# Shaping a minibinder against a Paenibacillus DUF2726 protein

The target was a DUF2726 domain-containing protein from Paenibacillus, possibly just one domain of it. Its binding site ran across strands, flanking helices and loops, mixing hydrophobic side chains with lysines and accessible backbone. The starting minibinder had 84 residues and met this surface with two helices and their connecting loop. All structures and binding effects described here were computed, not measured.

Target sequence: MWTLLSELLNQDDKYNNLIFTTQVYLKNLLNNTAKLNDEELSYVKHNSSVDFVIYYKLNKQPLLVIEVDGFSYHENNVQQSRRDVLKNGILKKYDLPLLRLATTGSNEEEKIKNELDKVLMGG

Starting binder sequence: NIRRISRRIRILTRILQILRIRAHELELAGNRAADYYEARGLFDSEEADRELDRLANEQFDVSVIYHDNFHEQRRLRRRRAALQ

Modelled complex:
Amino acid sequence: MWTLLSELLNQDDKYNNLIFTTQVYLKNLLNNTAKLNDEELSYVKHNSSVDFVIYYKLNKQPLLVIEVDGFSYHENNVQQSRRDVLKNGILKKYDLPLLRLATTGSNEEEKIKNELDKVLMGG
Amino acid sequence: NIRRISRRIRILTRILQILRIRAHELELAGNRAADYYEARGLFDSEEADRELDRLANEQFDVSVIYHDNFHEQRRLRRRRAALQ
């Protein structure tokens, strides 16, 4: 994934202002906690992260969150459906687009590119 | 000339390898720091925020440098191809 993202962000001039980082703490993606209910707030106050975030380089604004099922070594199981529901709901409340990829998936590059282009067009 | 361009491309390959290793080291340091604070109930503390933010900012800076060097290497590869 890391090499794929690096190459993808450099293959087209429309991506020149984008970079990515890994293992981003969920609390660092939120400007505040005002939209969170009690369960979501408790979840964010513990060590929770997302696998990849693509940013605008100049202002560090998050553009797209990428989750690869079974990628994170902090999770012992491939799927933890309750934690996934909380994480997805929080990202949605804060208008952070999420692309979830399977570890056995194909066409990851095409899926990332399509989602990224959609976000860049729509803002 | 083509030989000078090729030498710069090789140098950038080494730089990119170093930066990738550094980026991975910062990720692991962040994970260890986060685990340290979580185990002590301090993950939402100001101390944890400062340390985890410091590591995240360093990781972001490394990613910017990596991107710029990757782009320069791609530029040189295109220039070399145009001269051949």

Each trial altered the best design so far, and its substitutions were carried forward only if it came out ahead.

## The strand surface and its polar edge

The first trial made p.Phe60Thr in the binder's second helix, where the phenylalanine lay against target Ile19, Thr21, Tyr55, Lys57 and Lys60. The variant scored far below the starting design. Threonine hydrogen-bonded to target Lys60 but lost Ile19 and Lys57, and the binder shifted. A small polar residue probably could not cover this broad patch, where even lysines offered hydrocarbon surface.

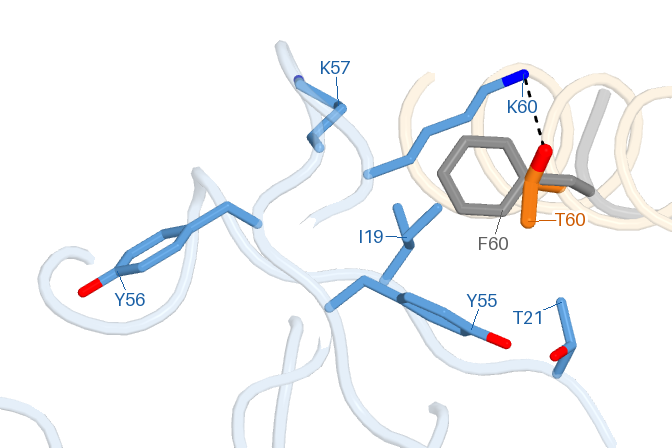
The p.Phe60Thr site, with the old side chain in gray, the new in orange, and target residues including Ile19, Tyr55 and Lys60 in blue. Throughout, dashed lines are the polar contacts of just the one model drawn; the text follows the consensus of the predictions, so the two can differ.

Next, p.Phe60Met + p.Tyr66Ile replaced the same ring and a tyrosine resting on target Trp2. The pair came out behind in the prediction. Isoleucine still met Trp2, whereas methionine missed target Ile19 and Lys57. Hydrophobicity without a ring's breadth may have been insufficient, though the two effects were not separated.

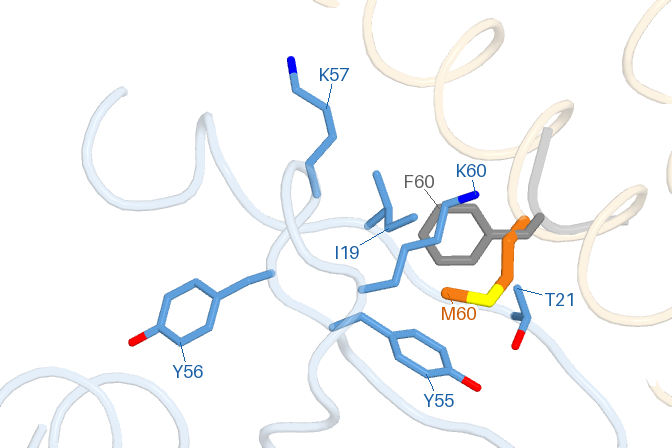
The p.Phe60Met substitution among target Ile19, Thr21, Tyr55, Lys57 and Lys60.

In the first helix, p.Glu27Lys reversed the charge of a residue that hydrogen-bonded to target Thr22 and touched Gln23. It was predicted to be very harmful. Lysine kept the Gln23 contact but not the bond, plausibly because it cannot accept hydrogen bonds as a carboxylate does.

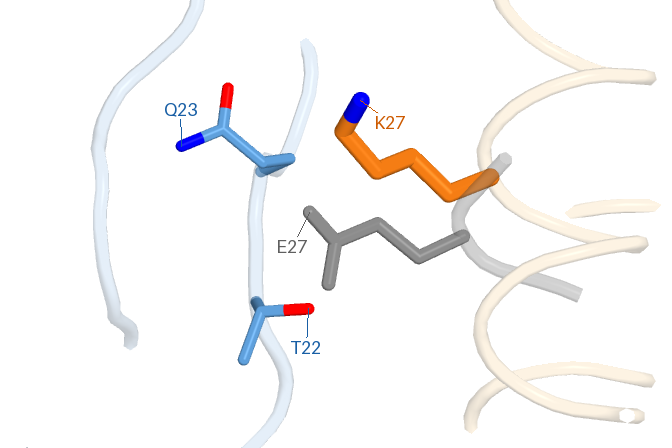
The p.Glu27Lys substitution beside target Thr22 and Gln23.

## Target backbone along the second helix

Binder His71 only grazed target Asn10 and Asn16 before the trial of p.His71Arg. This variant scored above the start and became the best design so far. Arginine hydrogen-bonded to target Asn10 and to the backbone of Leu9, Tyr15, Asn16 and Leu18. Its long reach and donor-rich guanidinium group likely suited these carbonyls well enough to outweigh the nearby positive charge of target Lys57.

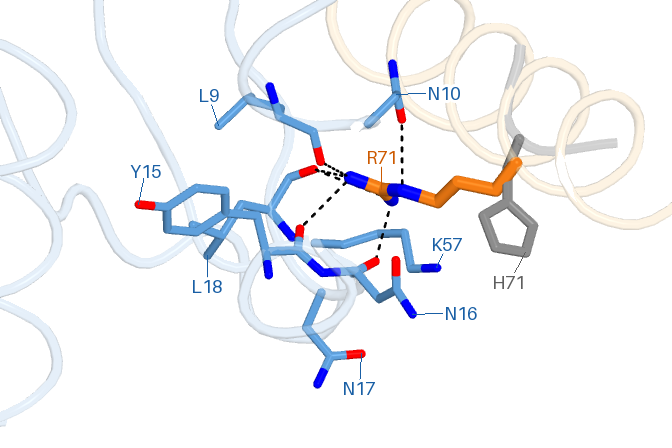
The p.His71Arg substitution with target Leu9, Asn10, Tyr15, Asn16, Leu18 and Lys57.

With Arg71 in place, p.Ser63Thr added a methyl group to a serine that touched target Ile19 and bonded to the backbone of Phe20. The prediction put it behind. Threonine lost both interactions and merely brushed target Trp2 and Phe20, perhaps because branching displaced its hydroxyl.

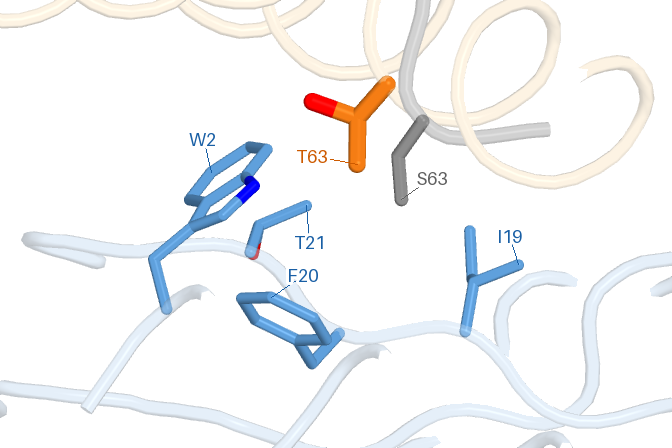
The p.Ser63Thr substitution near target Trp2, Ile19 and Phe20.

The trial of p.Glu38Gly + p.His67Tyr changed a first-helix glutamate bonded to target His46 and the Asn47 backbone, and a histidine lying against target Ile19 and Phe20. It scored below the best design so far. Tyrosine contacted target Leu9 and Ile19 and bonded to the backbone of Leu9 and Asn10, while glycine made no lasting contact. Losing the glutamate's bonds, or loosening the helix, may have masked any benefit from tyrosine.

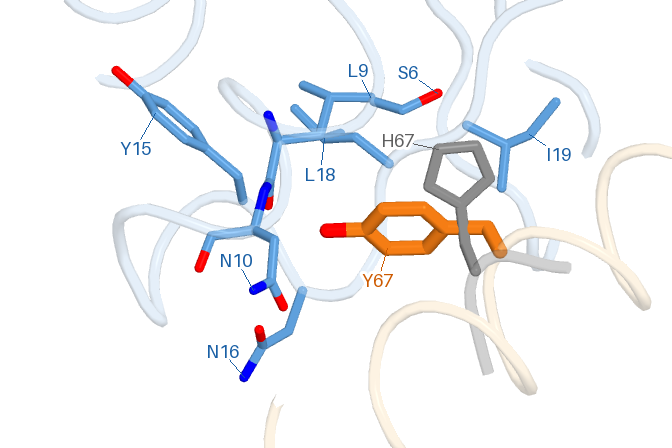
The p.His67Tyr substitution with target Leu9, Asn10 and Ile19.

## The flanks of the site

Binder Ala23, in the first helix, had no stable partner on the target when p.Ala23Ile was tried. The substitution was predicted to be harmless, but brought no gain and was not kept. Isoleucine reached target Trp2, while binder Ser63 lost its backbone bond to Phe20, so the changes may have cancelled.

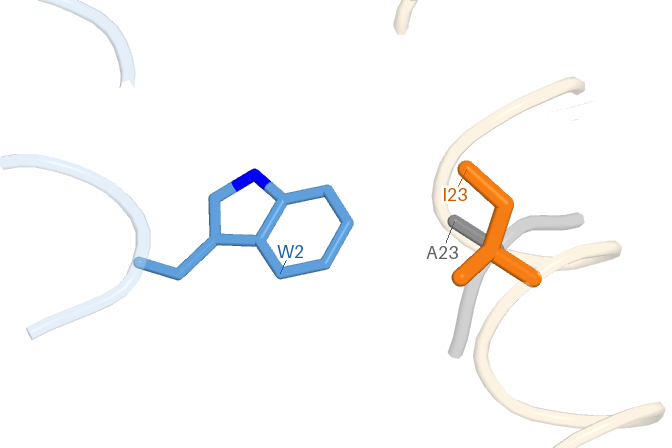
The p.Ala23Ile substitution next to target Trp2.

Around the binder's loop, p.Asp44Asn + p.Asp49Ile neutralized an aspartate touching target Lys45 and another salt-bridged to Lys27. The design came out far behind in the prediction. Asparagine added a bond to the Lys45 backbone, but isoleucine scarcely reached Lys27. Removing negative charge beside these lysines was a likely cost, although neither substitution was tested alone.

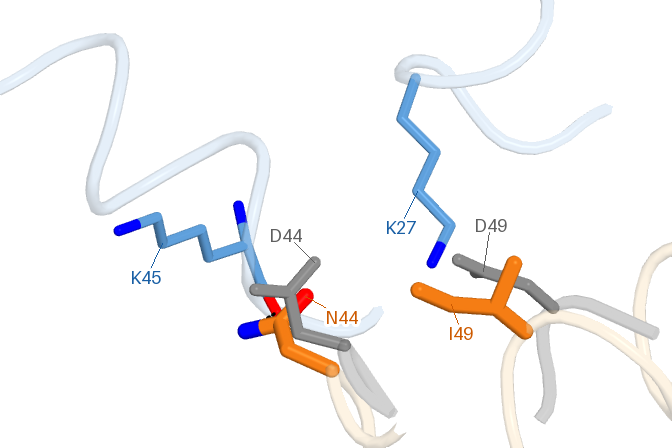
The p.Asp44Asn + p.Asp49Ile substitutions with target Lys27 and Lys45.

## The face of the second helix

In p.Gln59His + p.Arg71Ser, the glutamine had touched target Thr21 and bonded to Thr22, while the arginine had held the backbone around target Leu9 and Asn16. The combination was predicted to be harmful. Histidine retained only the Thr21 contact, and serine only a bond to target Asn10. Lost hydrogen bonds at either position could account for the result.

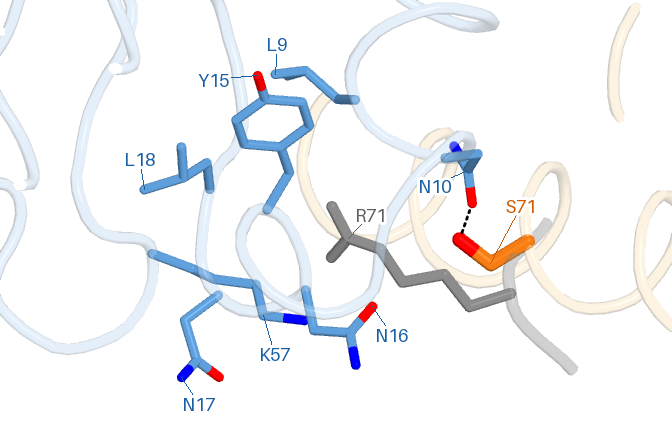
The p.Arg71Ser substitution with target Leu9, Asn10, Tyr15, Asn16 and Leu18.

Then p.Ser63Thr + p.His67Phe revisited two binder residues that both contacted target Ile19 and Phe20. The pair came out ahead in the prediction, and both joined Arg71 in the best design so far. Threonine touched Ile19, while phenylalanine spread across target Ser6, Leu9, Ile19 and Phe20. Since p.Ser63Thr alone had scored below the same parent, the gain pointed to phenylalanine, which probably filled this largely nonpolar patch better than histidine.

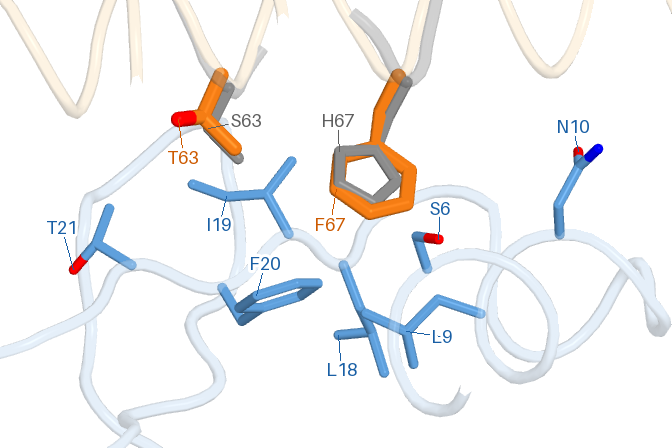
The p.Ser63Thr + p.His67Phe substitutions among target Ser6, Leu9, Ile19 and Phe20.

## The target's N-terminal helix and the polar rim

The first-helix pair p.Arg20Leu + p.Asp35Asn altered an arginine lying on target Trp2 and an aspartate bonded to Asn47. It scored far below the best design so far. Both replacements kept those contacts, and although binder Val64 parted from target Ile19, the contacts did not explain so large a drop.

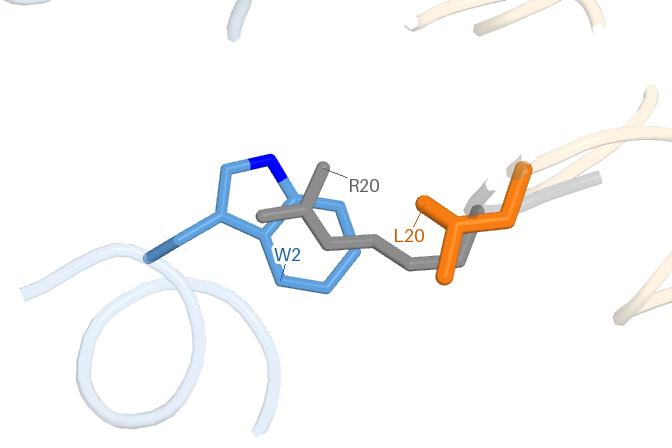
The p.Arg20Leu substitution beside target Trp2.

With p.Phe70Leu, the second helix exchanged a ring that covered target Ser6, Glu7 and Asn10. The variant scored about level and was not adopted. Leucine touched only Asn10, suggesting that the ring's wider contact with this polar surface added little.

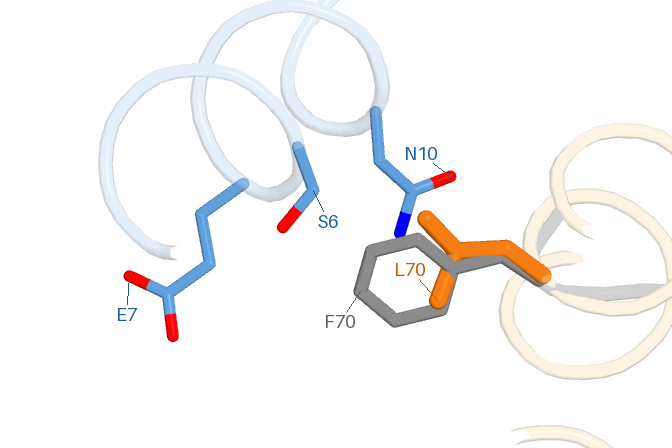
The p.Phe70Leu substitution with target Ser6, Glu7 and Asn10.

The substitutions p.Glu27Ala + p.Tyr66Leu removed the carboxylate bonded to target Thr22 and the ring against Trp2. Together they were predicted to be very harmful. Leucine stayed on Trp2, but alanine hardly reached Thr22, and binder Gln59 also lost its bond there. This fitted the earlier evidence for Glu27, without excluding a cost from leucine.

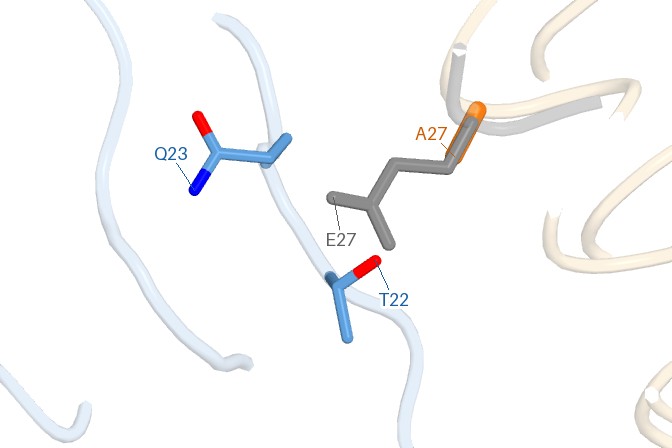
The p.Glu27Ala substitution near target Thr22 and Gln23.

In p.Tyr66Phe + p.Phe67His, one ring had rested on target Trp2 and the other on Ser6, Leu9, Ile19 and Phe20. The prediction placed this design far behind. Binder Phe66 kept Trp2, but histidine gave up Ser6 and Leu9, and binder Arg78 lost a salt bridge to target Asp13. Poorer packing at position 67 was a likely contributor, though the missing tyrosine hydroxyl may also have mattered.

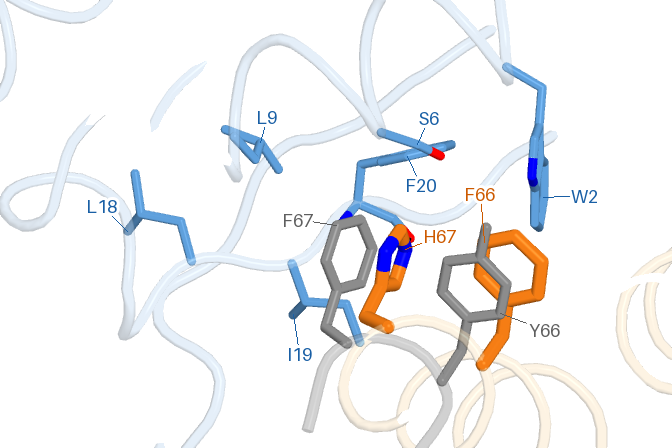
The p.Tyr66Phe + p.Phe67His substitutions with target Trp2, Ser6, Leu9, Ile19 and Phe20.

## Packing around target Tyr55 and Tyr25

The trial of p.Phe60Val returned to the ring spanning target Ile19, Thr21, Tyr55, Lys57 and Lys60. It scored far below the best design so far. Valine reached only Thr21 and Lys60. Like threonine and methionine, it apparently left too much of the patch uncovered.

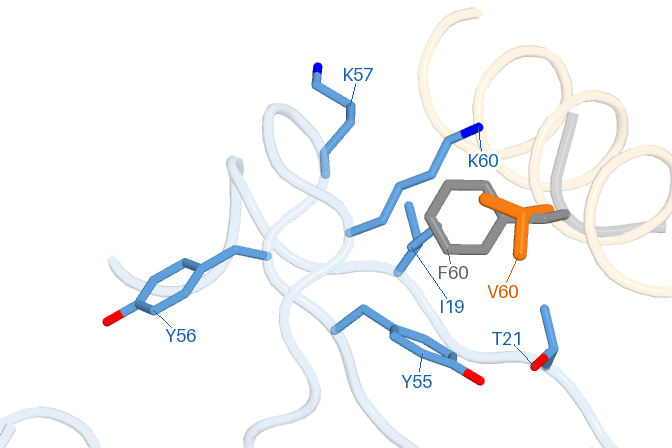
The p.Phe60Val substitution among target Ile19, Thr21, Tyr55, Lys57 and Lys60.

Early in the second helix, p.Leu52Met replaced a leucine set against target Tyr25. It was predicted to be neutral, and leucine stayed. Methionine kept Tyr25 and added target Lys27, while binder Gly30 lost its backbone bond to Tyr25, possibly an even exchange.

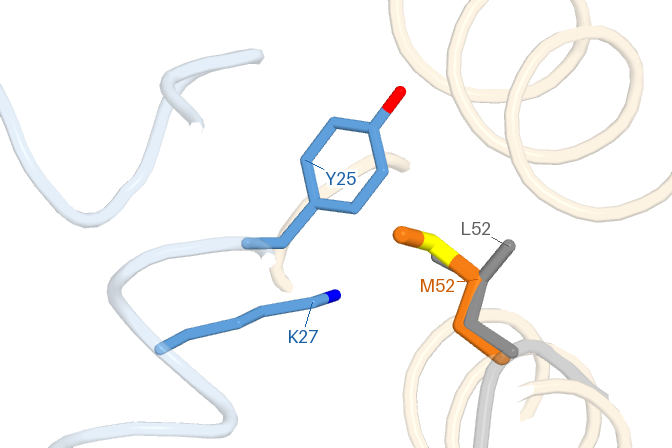
The p.Leu52Met substitution beside target Tyr25 and Lys27.

## The interface as a whole

The best design overall carried p.Ser63Thr + p.His67Phe + p.His71Arg. It scored far above the start, with a confidently predicted interface.

Final binder sequence: NIRRISRRIRILTRILQILRIRAHELELAGNRAADYYEARGLFDSEEADRELDRLANEQFDVTVIYFDNFREQRRLRRRRAALQ

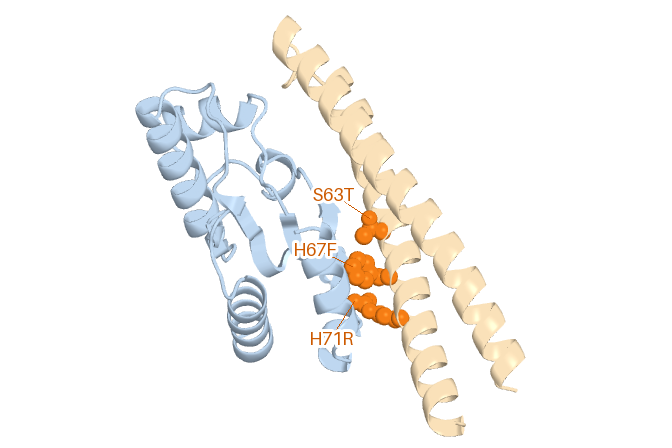
The final complex, with the target in pale blue, the binder in pale orange, and side chains that differ from the start as orange spheres.

Against this target, the predictions favored broad aromatic side chains at binder positions 60 and 67, with one phenylalanine covering the strand surface and another reaching from Ile19 to Leu9. They also favored arginine at 71 to donate hydrogen bonds to target backbone, and glutamate at 27 to pair with target Thr22. Paired substitutions gave less certain support for keeping binder Arg20, Asp35, Glu38, Gln59 and Tyr66, along with Asp44 and Asp49 facing the target's lysines.

Binder positions 23, 52 and 70 tolerated the hydrophobic alternatives tried, while threonine at 63 came out ahead only alongside Phe67. The predictions argued against smaller or non-aromatic residues at 60, against reversing the charge at 27 and, more tentatively, against stripping acidic side chains from the rim.